User: The target is PBS lyase from Streptomyces.

Target sequence: MVEGLSGPLRGAGEDQGMGSLLRGVSGVRWGELRYATGAAAGGVPPLLSRIAYGDESTARIAVDDLGDAICALGFVVGEATAPTVPFLLELAGSPHVACKAELLDLLGNICRADQWHSAAAATRGREDHADYRRQTGWETAARAAVHAGRPAVEGLASSVRPEEAAPARKLLLTMDSTPPFPEP

Starting minibinder: MKRREYQEIKEMLQSLSFSYDSGDASLAQFRDIFDFLSQSKDPDAPRMLKKFQKFLQARFGRKR

This is the structural model for those sequences.
């Protein structure tokens, strides 16, 4: 059976696509994951849902709140950050989602995040240093997750809509200037 | 401009985190970050100050 692209009179075709968003979200055990603050990440699914299905104002607030949770201050990532990235990419590619520029900007912040690696480097070799191994692992995974989404970002950068293409091109530049962290 | 201010904030937070983990954090380190943001002419600085205050309280607040 051919996947039906509906004609102009089928307003419900977009509803079918909307109902399939975020299907993998429940497969992540968010309560076992932490934000950089130490709080459990159970709040991620409702925030993603508000971005996916909320009106523009609700979605915009939810993107800001999600950024505070998974990329605090614009540069502090946590354990829950990497698992969230594929859903951010899915939402940025979804036709009904209004806050694509904000989603792509958040992905750029996640990709640039190096606060934990910088802290580890500043204290390396000191007898009393904190080694930040968990935290640098979070950053490594988060940046890798953004890079894994490059094909999706390239698709958006080719969009005829400037509100998609411009922030996607900016993200590609960020990814080019922030290669994956070297593995130990 | 904004990148320079972000870099300064990142360095101050890094120093505070290290001092806090070592048991040596001082009120002056917290105050320096707030003073930096309060004196900034960047239009985003008031928003960043609120987010920074929230983050610091969540990350470094008193133990139970």
């Amino acid at each position: 059976m051919v996947e039906g692209l509906s004609g102009p009179l089928r307003g419900a075709g977009e509803d079918q696509g909307m109902g399939s968003l975020l299907r993998g979200v429940s497969g992540v055990r968010w309560g076992e994951l932490r934000y950089a603050t130490g709080a459990a990440a159970g709040g991620v699914p409702p925030l993603l849902s508000r971005i996916a299905y909320g009106d523009e104002s609700t979605a915009r607030i939810a993107v800001d709140d999600l950024g505070d949770a998974i990329c605090a201050l614009g540069f502090v990532v946590g354990e829950a950050t990497a698992p969230t990235v594929p859903f951010l990419l899915e939402l940025a590619g979804s036709p009904h989602v209004a806050c694509k520029a904000e989603l792509l900007d958040l992905l750029g912040n996640i990709c640039r995040a190096d606060q934990w690696h910088s802290a580890a480097a500043a204290t390396r070799g000191r007898e009393d240093h904190a080694d930040y191994r968990r935290q640098t692992g979070w950053e490594t995974a988060a940046r890798a997750a953004v890079h894994a989404g490059r094909p999706a970002v390239e698709g958006l950068a080719s969009s005829v809509r400037p509100e998609e293409a411009a922030p996607a091109r900016k993200l590609l530049l960020t990814m080019d200037s922030t290669p994956p962290f070297p593995e130990p | 401009m904004k990148r320079r201010e972000y870099q300064e904030i990142k360095e101050m937070l890094q120093s505070l985190s290290f001092s806090y983990d070592s048991g040596d954090a001082s009120l002056a380190q917290f105050r320096d970050i707030f003073d930096f943001l309060s004196q900034s002419k960047d239009p985003d600085a008031p928003r960043m100050l609120k987010k920074f205050q929230k983050f610091l309280q969540a990350r470094f607040g008193r133990k139970r």

Advisor: Every structure and every effect on binding described here comes from computation, not from an experiment.

User: Describe how the L13G variant is predicted to bind compared with the starting design.

Advisor: It is predicted to bind far more weakly. The binder's Leu13, on helix 1, rests against Phe75 in a target loop, and with glycine the binder has no reliable placement. Removing a hydrophobic side chain and loosening the helix could both contribute. The starting design remains the current lead.

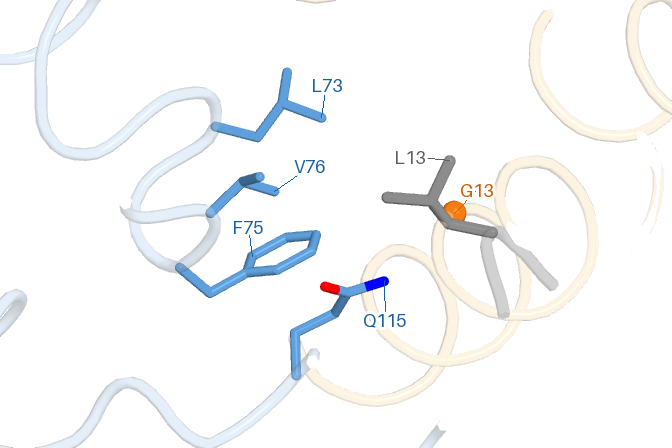
L13G near target Leu73, Phe75, Val76 and Gln115, with the old side chain gray, the new one orange and target residues blue. In every panel, a dashed line is a polar contact in that particular model; the text counts only contacts that most of the models share.

User: Does K10L leave the predicted affinity intact?

Advisor: No, predicted affinity drops sharply, and the edit is discarded. Lys10 on helix 1 lies against the target's Phe75, forms a salt bridge with Asp114 and makes a backbone hydrogen bond with Gln115. The leucine variant finds no dependable pose, suggesting that hydrophobicity cannot replace lysine's reach and charged tip.

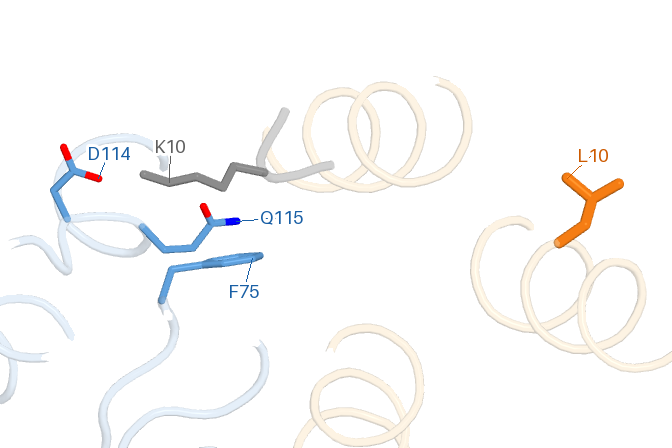
K10L laid onto the earlier design's pose, with target Phe75, Asp114 and Gln115.

User: Tell me if S17Q compromises the modelled binding.

Advisor: It doesn't; it strengthens the modelled binding, and this variant becomes the current lead. Ser17 on helix 1 has no lasting contact, whereas glutamine leans on the target's Trp116. The longer side chain probably spans a gap that serine leaves open.

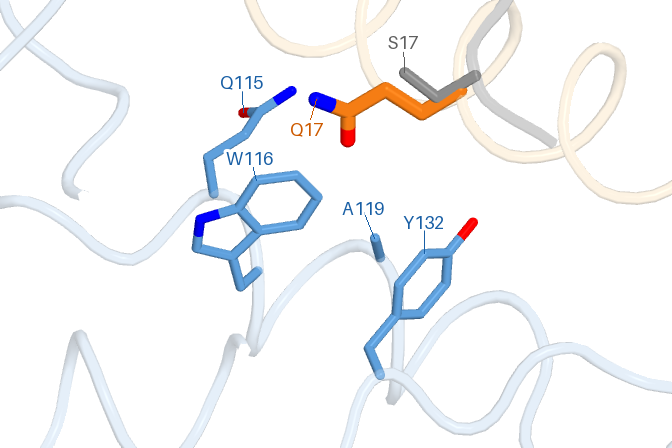
S17Q beside target Gln115, Trp116, Ala119 and Tyr132.

User: Does Y6R/M48Q/R59V sacrifice predicted binding strength?

Advisor: Yes, much of the predicted strength is lost, so the current lead stays. The binder's Tyr6 hydrogen-bonds to the backbone of the target's Gly74 and lies against Phe75, while arginine only grazes that area. On helix 3, Gln48 loses methionine's hydrophobic contact with the target's Leu73, and Val59 touches Thr37 as arginine did. The binder's Gln17 also leaves Trp116. No single edit can be blamed.

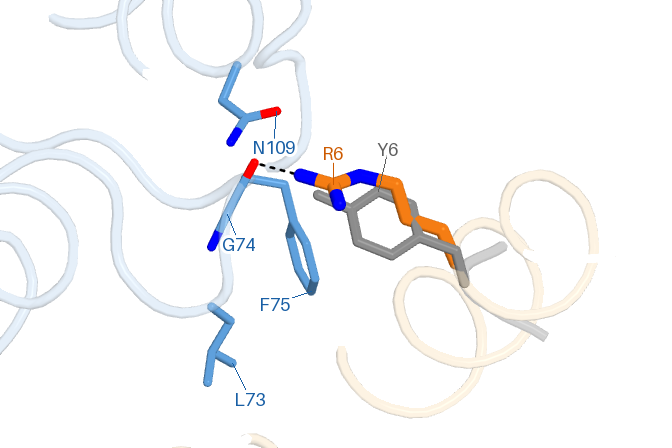
Y6R with target Leu73, Gly74, Phe75 and Asn109.

User: Is binding expected to be better after Q14N/Q17V/A58T, or not?

Advisor: It is expected to be far worse, and the edits are dropped. In the current lead, Gln14 meets the target's Ser118 and Ala119, Gln17 meets Trp116, and Ala58 meets Thr37. The variant has no trustworthy pose. Shortening both glutamines may cost reach, and valine and threonine suit helices poorly, but these effects cannot be separated.

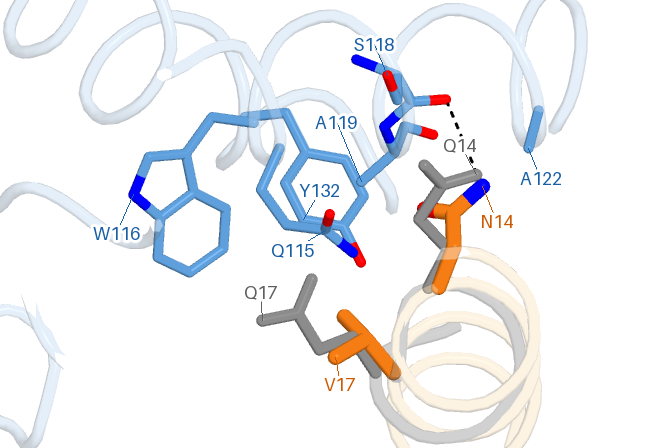
Q14N and Q17V with target Gln115, Trp116, Ser118, Ala119, Ala122 and Tyr132.

User: Does D21K hurt the predicted binding?

Advisor: Yes, it hurts predicted binding, so Asp21 stays. This helix 1 aspartate hydrogen-bonds to the target's Tyr132, whereas lysine lies against Asp131 instead. The binder's Gln17 gains a hydrogen bond to Gln115, but Lys10 loses its own, and Gln14 comes off Ser118. A short hydrogen-bond acceptor seems to suit this spot better.

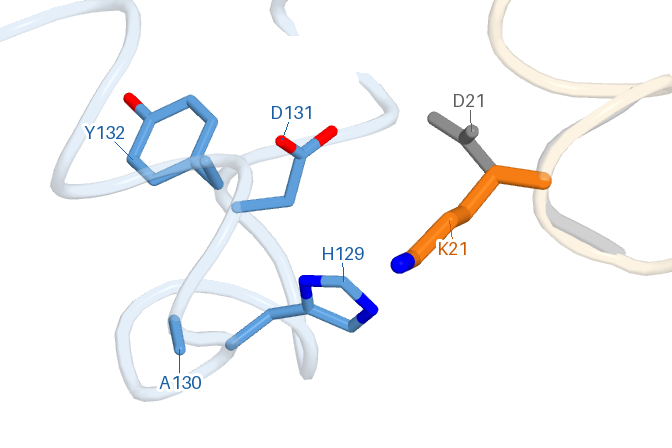
D21K near target His129, Ala130, Asp131 and Tyr132.

User: How is the I9K/L13V/F55L variant predicted to bind compared with the current lead?

Advisor: Far more weakly in the prediction, and it is set aside. The binder's Ile9 and Leu13 both touch the target's Phe75, while Phe55 on helix 3 covers Thr37, Ala72, Leu73 and Val76. The variant cannot be placed with confidence. Adding a charge and shrinking two hydrophobic residues plausibly undermines this nonpolar patch, though each edit's share is unknown.

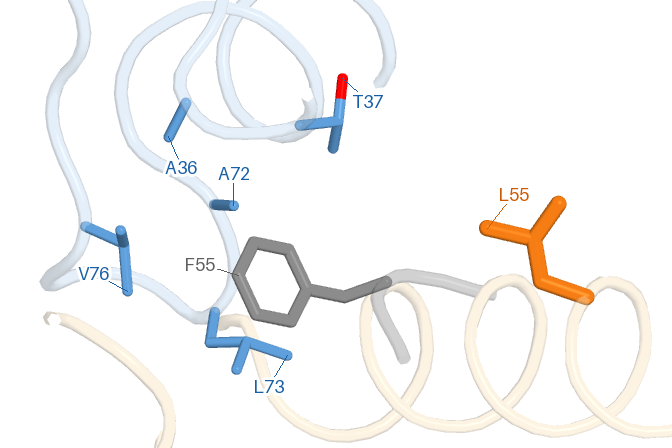
F55L laid onto the earlier design's pose, with target Ala36, Thr37, Ala72, Leu73 and Val76.

User: Does L13T/Q17R/A58K leave the computed affinity intact?

Advisor: No, computed affinity falls steeply, and none of these edits is kept. They replace the binder residues touching the target's Phe75, Trp116 and Thr37, respectively, and no reliable pose emerges. Threonine offers less hydrophobic surface than leucine, and the long cationic side chains may fit badly, but any of them could be responsible.

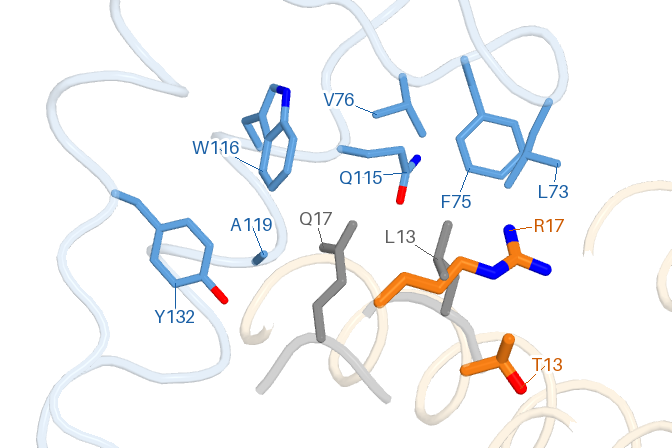
Q17R and L13T with target Leu73, Phe75, Val76, Gln115, Trp116, Ala119 and Tyr132.

User: Tell me if K10D/Q14R/M48Y compromises predicted binding.

Advisor: Yes, predicted binding is severely compromised, leaving the current lead in place. With no dependable pose, I can only reason from the old contacts. Asp10 would put a negative charge near the target's Asp114, Arg14 would add bulk at Ser118 and Ala119, and Tyr48 would bring a rigid ring to Leu73. The cause isn't isolated.

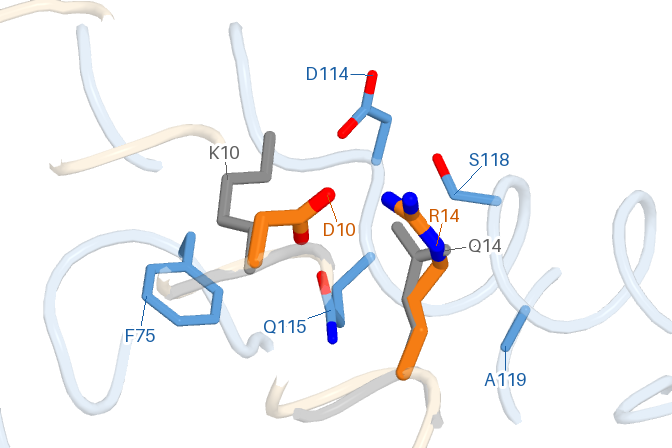
Q14R and K10D laid onto the earlier design's pose, with target Phe75, Asp114, Gln115, Ser118 and Ala119.

User: Does I9V/K54Q sacrifice modelled binding strength?

Advisor: Yes, modelled strength falls a long way, and both edits are discarded. Val9, one carbon smaller than isoleucine, no longer holds contact with the target's Phe75. On helix 3, Lys54 only brushes the target's Asp68, and glutamine has no steady partner. Lost packing and lost charge attraction may both matter.

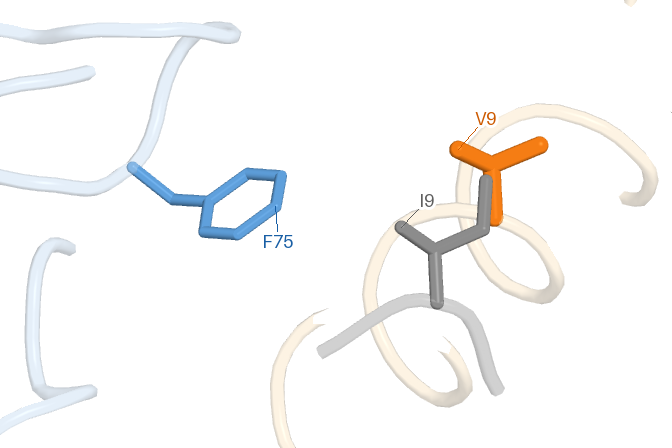
I9V beside target Phe75.

User: Is predicted binding better after E5F/F55Y, or not?

Advisor: Better, yes, by prediction, and this becomes the current lead. Binder position 5, on helix 1, makes no steady target contact before or after. Tyr55 covers the target's Thr37, Ala72, Leu73 and Val76 just as phenylalanine does, while the binder's Lys10 loses its salt bridge to Asp114. The contacts don't explain the gain or show which edit supplies it.

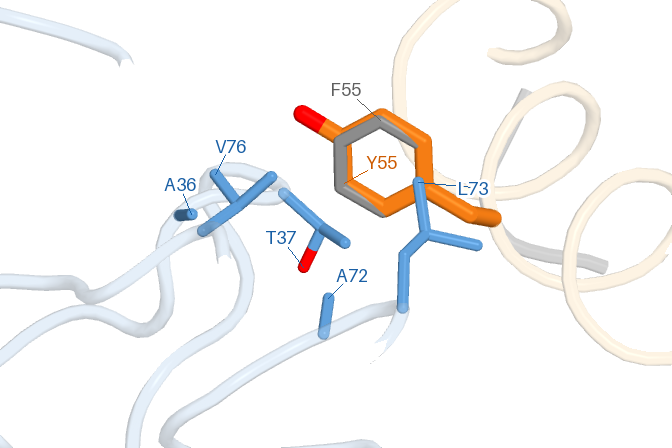
F55Y with target Ala36, Thr37, Ala72, Leu73 and Val76.

User: Does R62W hurt the computed binding?

Advisor: No, it helps computed binding and is carried into the current lead. Position 62 lies in a loop near the binder's C-terminus, where neither arginine nor tryptophan steadily touches the target. An effect on the binder's own conformation is possible, but the contacts offer no explanation.

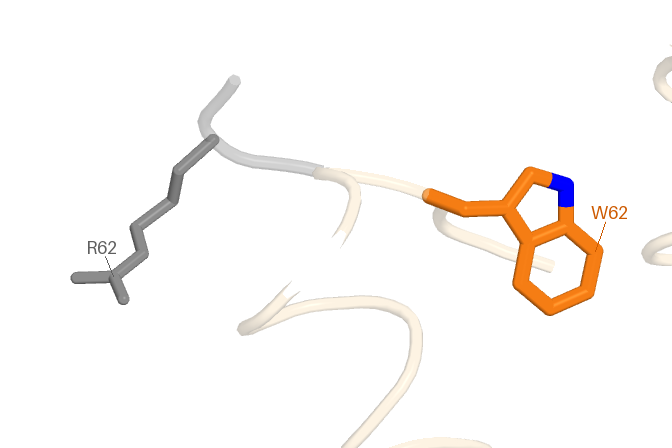
R62W with the old binder laid onto the new pose and no target residue close enough to draw.

User: Describe how the K51H variant is expected to bind compared with the current lead.

Advisor: It is expected to bind much more weakly, so Lys51 stays. From helix 3, this lysine forms salt bridges with the target's Asp64 and Asp68. Histidine manages only a hydrogen bond to Asp68. Being shorter and mostly neutral, it is probably a poor match for this acidic patch.

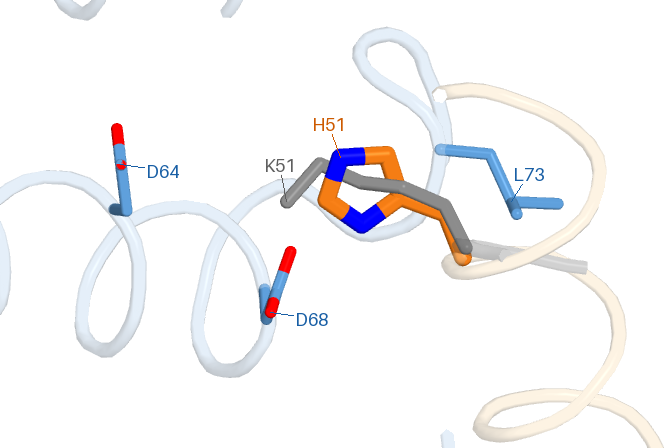
K51H with target Asp64, Asp68 and Leu73.

User: Does F18Y leave the predicted affinity intact?

Advisor: Yes, predicted affinity is about the same, and the current lead keeps phenylalanine. Phe18 on helix 1 rests on the target's Thr123 and Arg126, while tyrosine rests on Asp128 instead. It appears to trade one contact surface for another without net benefit.

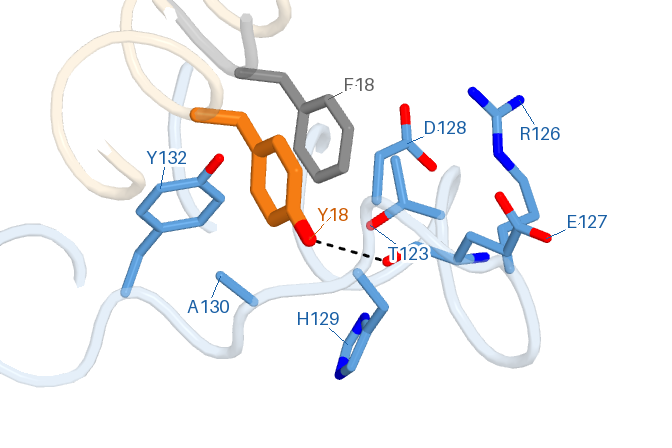
F18Y with target Thr123, Arg126, Glu127, Asp128, His129, Ala130 and Tyr132.

User: Tell me if R59W compromises the modelled binding.

Advisor: Yes, modelled binding suffers badly, and the edit is dropped. Both side chains at this helix 3 position touch the target's Thr37, and the binder's Lys10 even regains its salt bridge to Asp114. The contacts don't account for the loss, though a bulky, rigid ring may be awkward here.

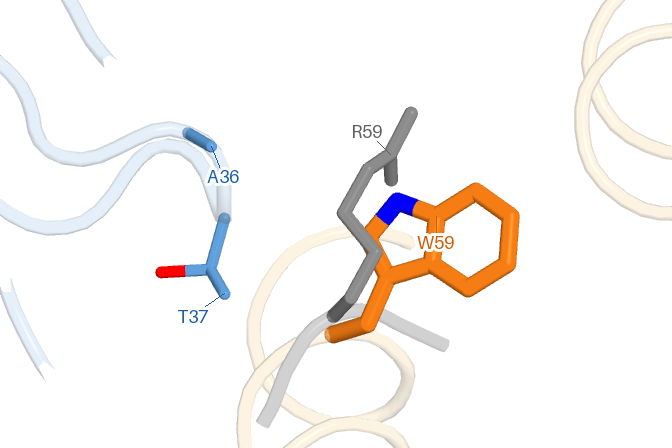
R59W beside target Ala36 and Thr37.

User: Does Y6R/F18I/R59V sacrifice predicted binding strength?

Advisor: No, predicted strength improves, making this the current lead. Tyr6 has no steady contact by this stage, while Arg6 hydrogen-bonds to the backbone of the target's Gly74, despite the like charge of nearby Arg112. Ile18 keeps the target's Thr123 and trades Arg126 for Ala119 and Tyr132, and Val59 still touches Thr37.

Elsewhere on the binder, Lys10 recovers its salt bridge to Asp114, Gln14 hydrogen-bonds to the Ser118 backbone and Asp21 settles against Tyr132, although Lys54 loses a salt bridge to Asp68. Helix 1 may simply sit better, but no edit can take sole credit. Y6R and R59V also appeared in the fourth round, which casts suspicion on M48Q there, though the surrounding sequence differs.

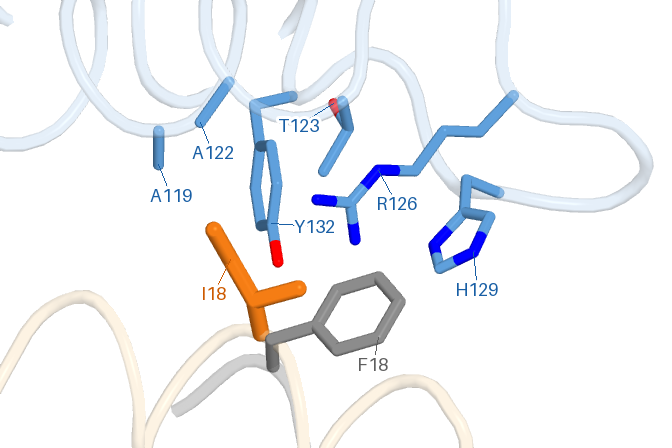
F18I with target Ala119, Ala122, Thr123, Arg126, His129 and Tyr132.

User: Is binding expected to be better after D21Q/S22A, or not?

Advisor: It is expected to be worse, so neither edit is kept. The binder's Asp21 and Ser22 hydrogen-bond to the target's Tyr132 and His129, respectively. Gln21 merely skims Tyr132, and Ala22 lacks the hydroxyl for His129. The binder's Gln17 also swaps Trp116 for a hydrogen bond to Gln115, Arg47 loses its salt bridge to Asp64, and Lys51 loses its packing against Asp68. Removing these polar anchors may shift the whole binder.

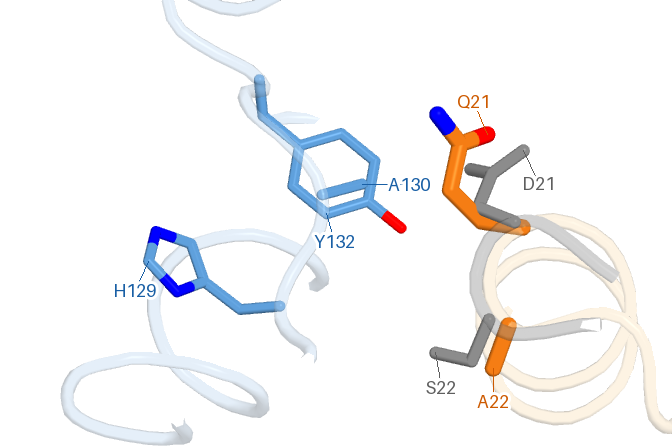
D21Q and S22A with target His129, Ala130 and Tyr132.

User: Which design comes out best overall?

Advisor: The one carrying E5F/Y6R/S17Q/F18I/F55Y/R59V/R62W. It is predicted to bind far better than the starting design, with a confidently modelled interface.

Final sequence: MKRRFRQEIKEMLQSLQISYDSGDASLAQFRDIFDFLSQSKDPDAPRMLKKFQKYLQAVFGWKR

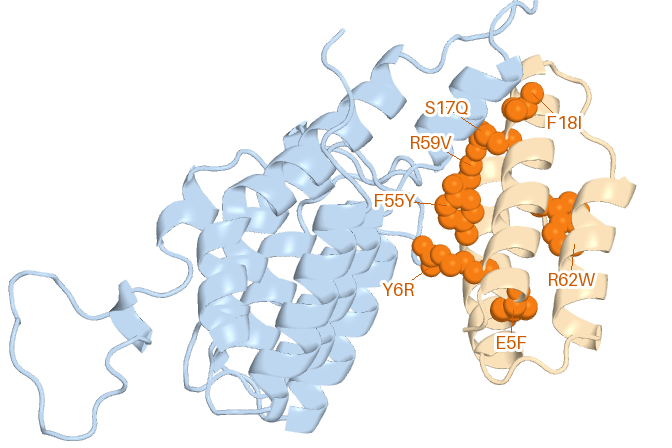
The whole final complex, with the target pale blue, the binder pale orange and side chains that differ from the start as orange spheres.

User: What does this target want from a binder?

Advisor: The predictions favor hydrophobic cover for the target's Ala72 to Val76 loop: binder Ile9 and Leu13 against Phe75, Met48 and Phe52 against Leu73, and an aromatic ring at 55. Ala58 and Val59 sit beside the target's Thr37.

Around that patch, they favor long cationic side chains facing aspartates, with binder Lys10 at Asp114, Arg47 at Asp64, and Lys51 at Asp64 and Asp68. Along helix 1, they favor glutamines at 14 and 17 reaching the target's Ser118 and Trp116, a hydrophobic residue at 18, and Asp21 and Ser22 hydrogen-bonding to Tyr132 and His129. The best design also has Arg6 at the target's Gly74, plus Trp62, whose predicted benefit is unexplained.

The single edits argue against glycine at binder position 13, leucine at 10, lysine at 21, histidine at 51 and tryptophan at 59. Less certainly, the combined edits warn against shrinking the hydrophobic contact residues or making them polar.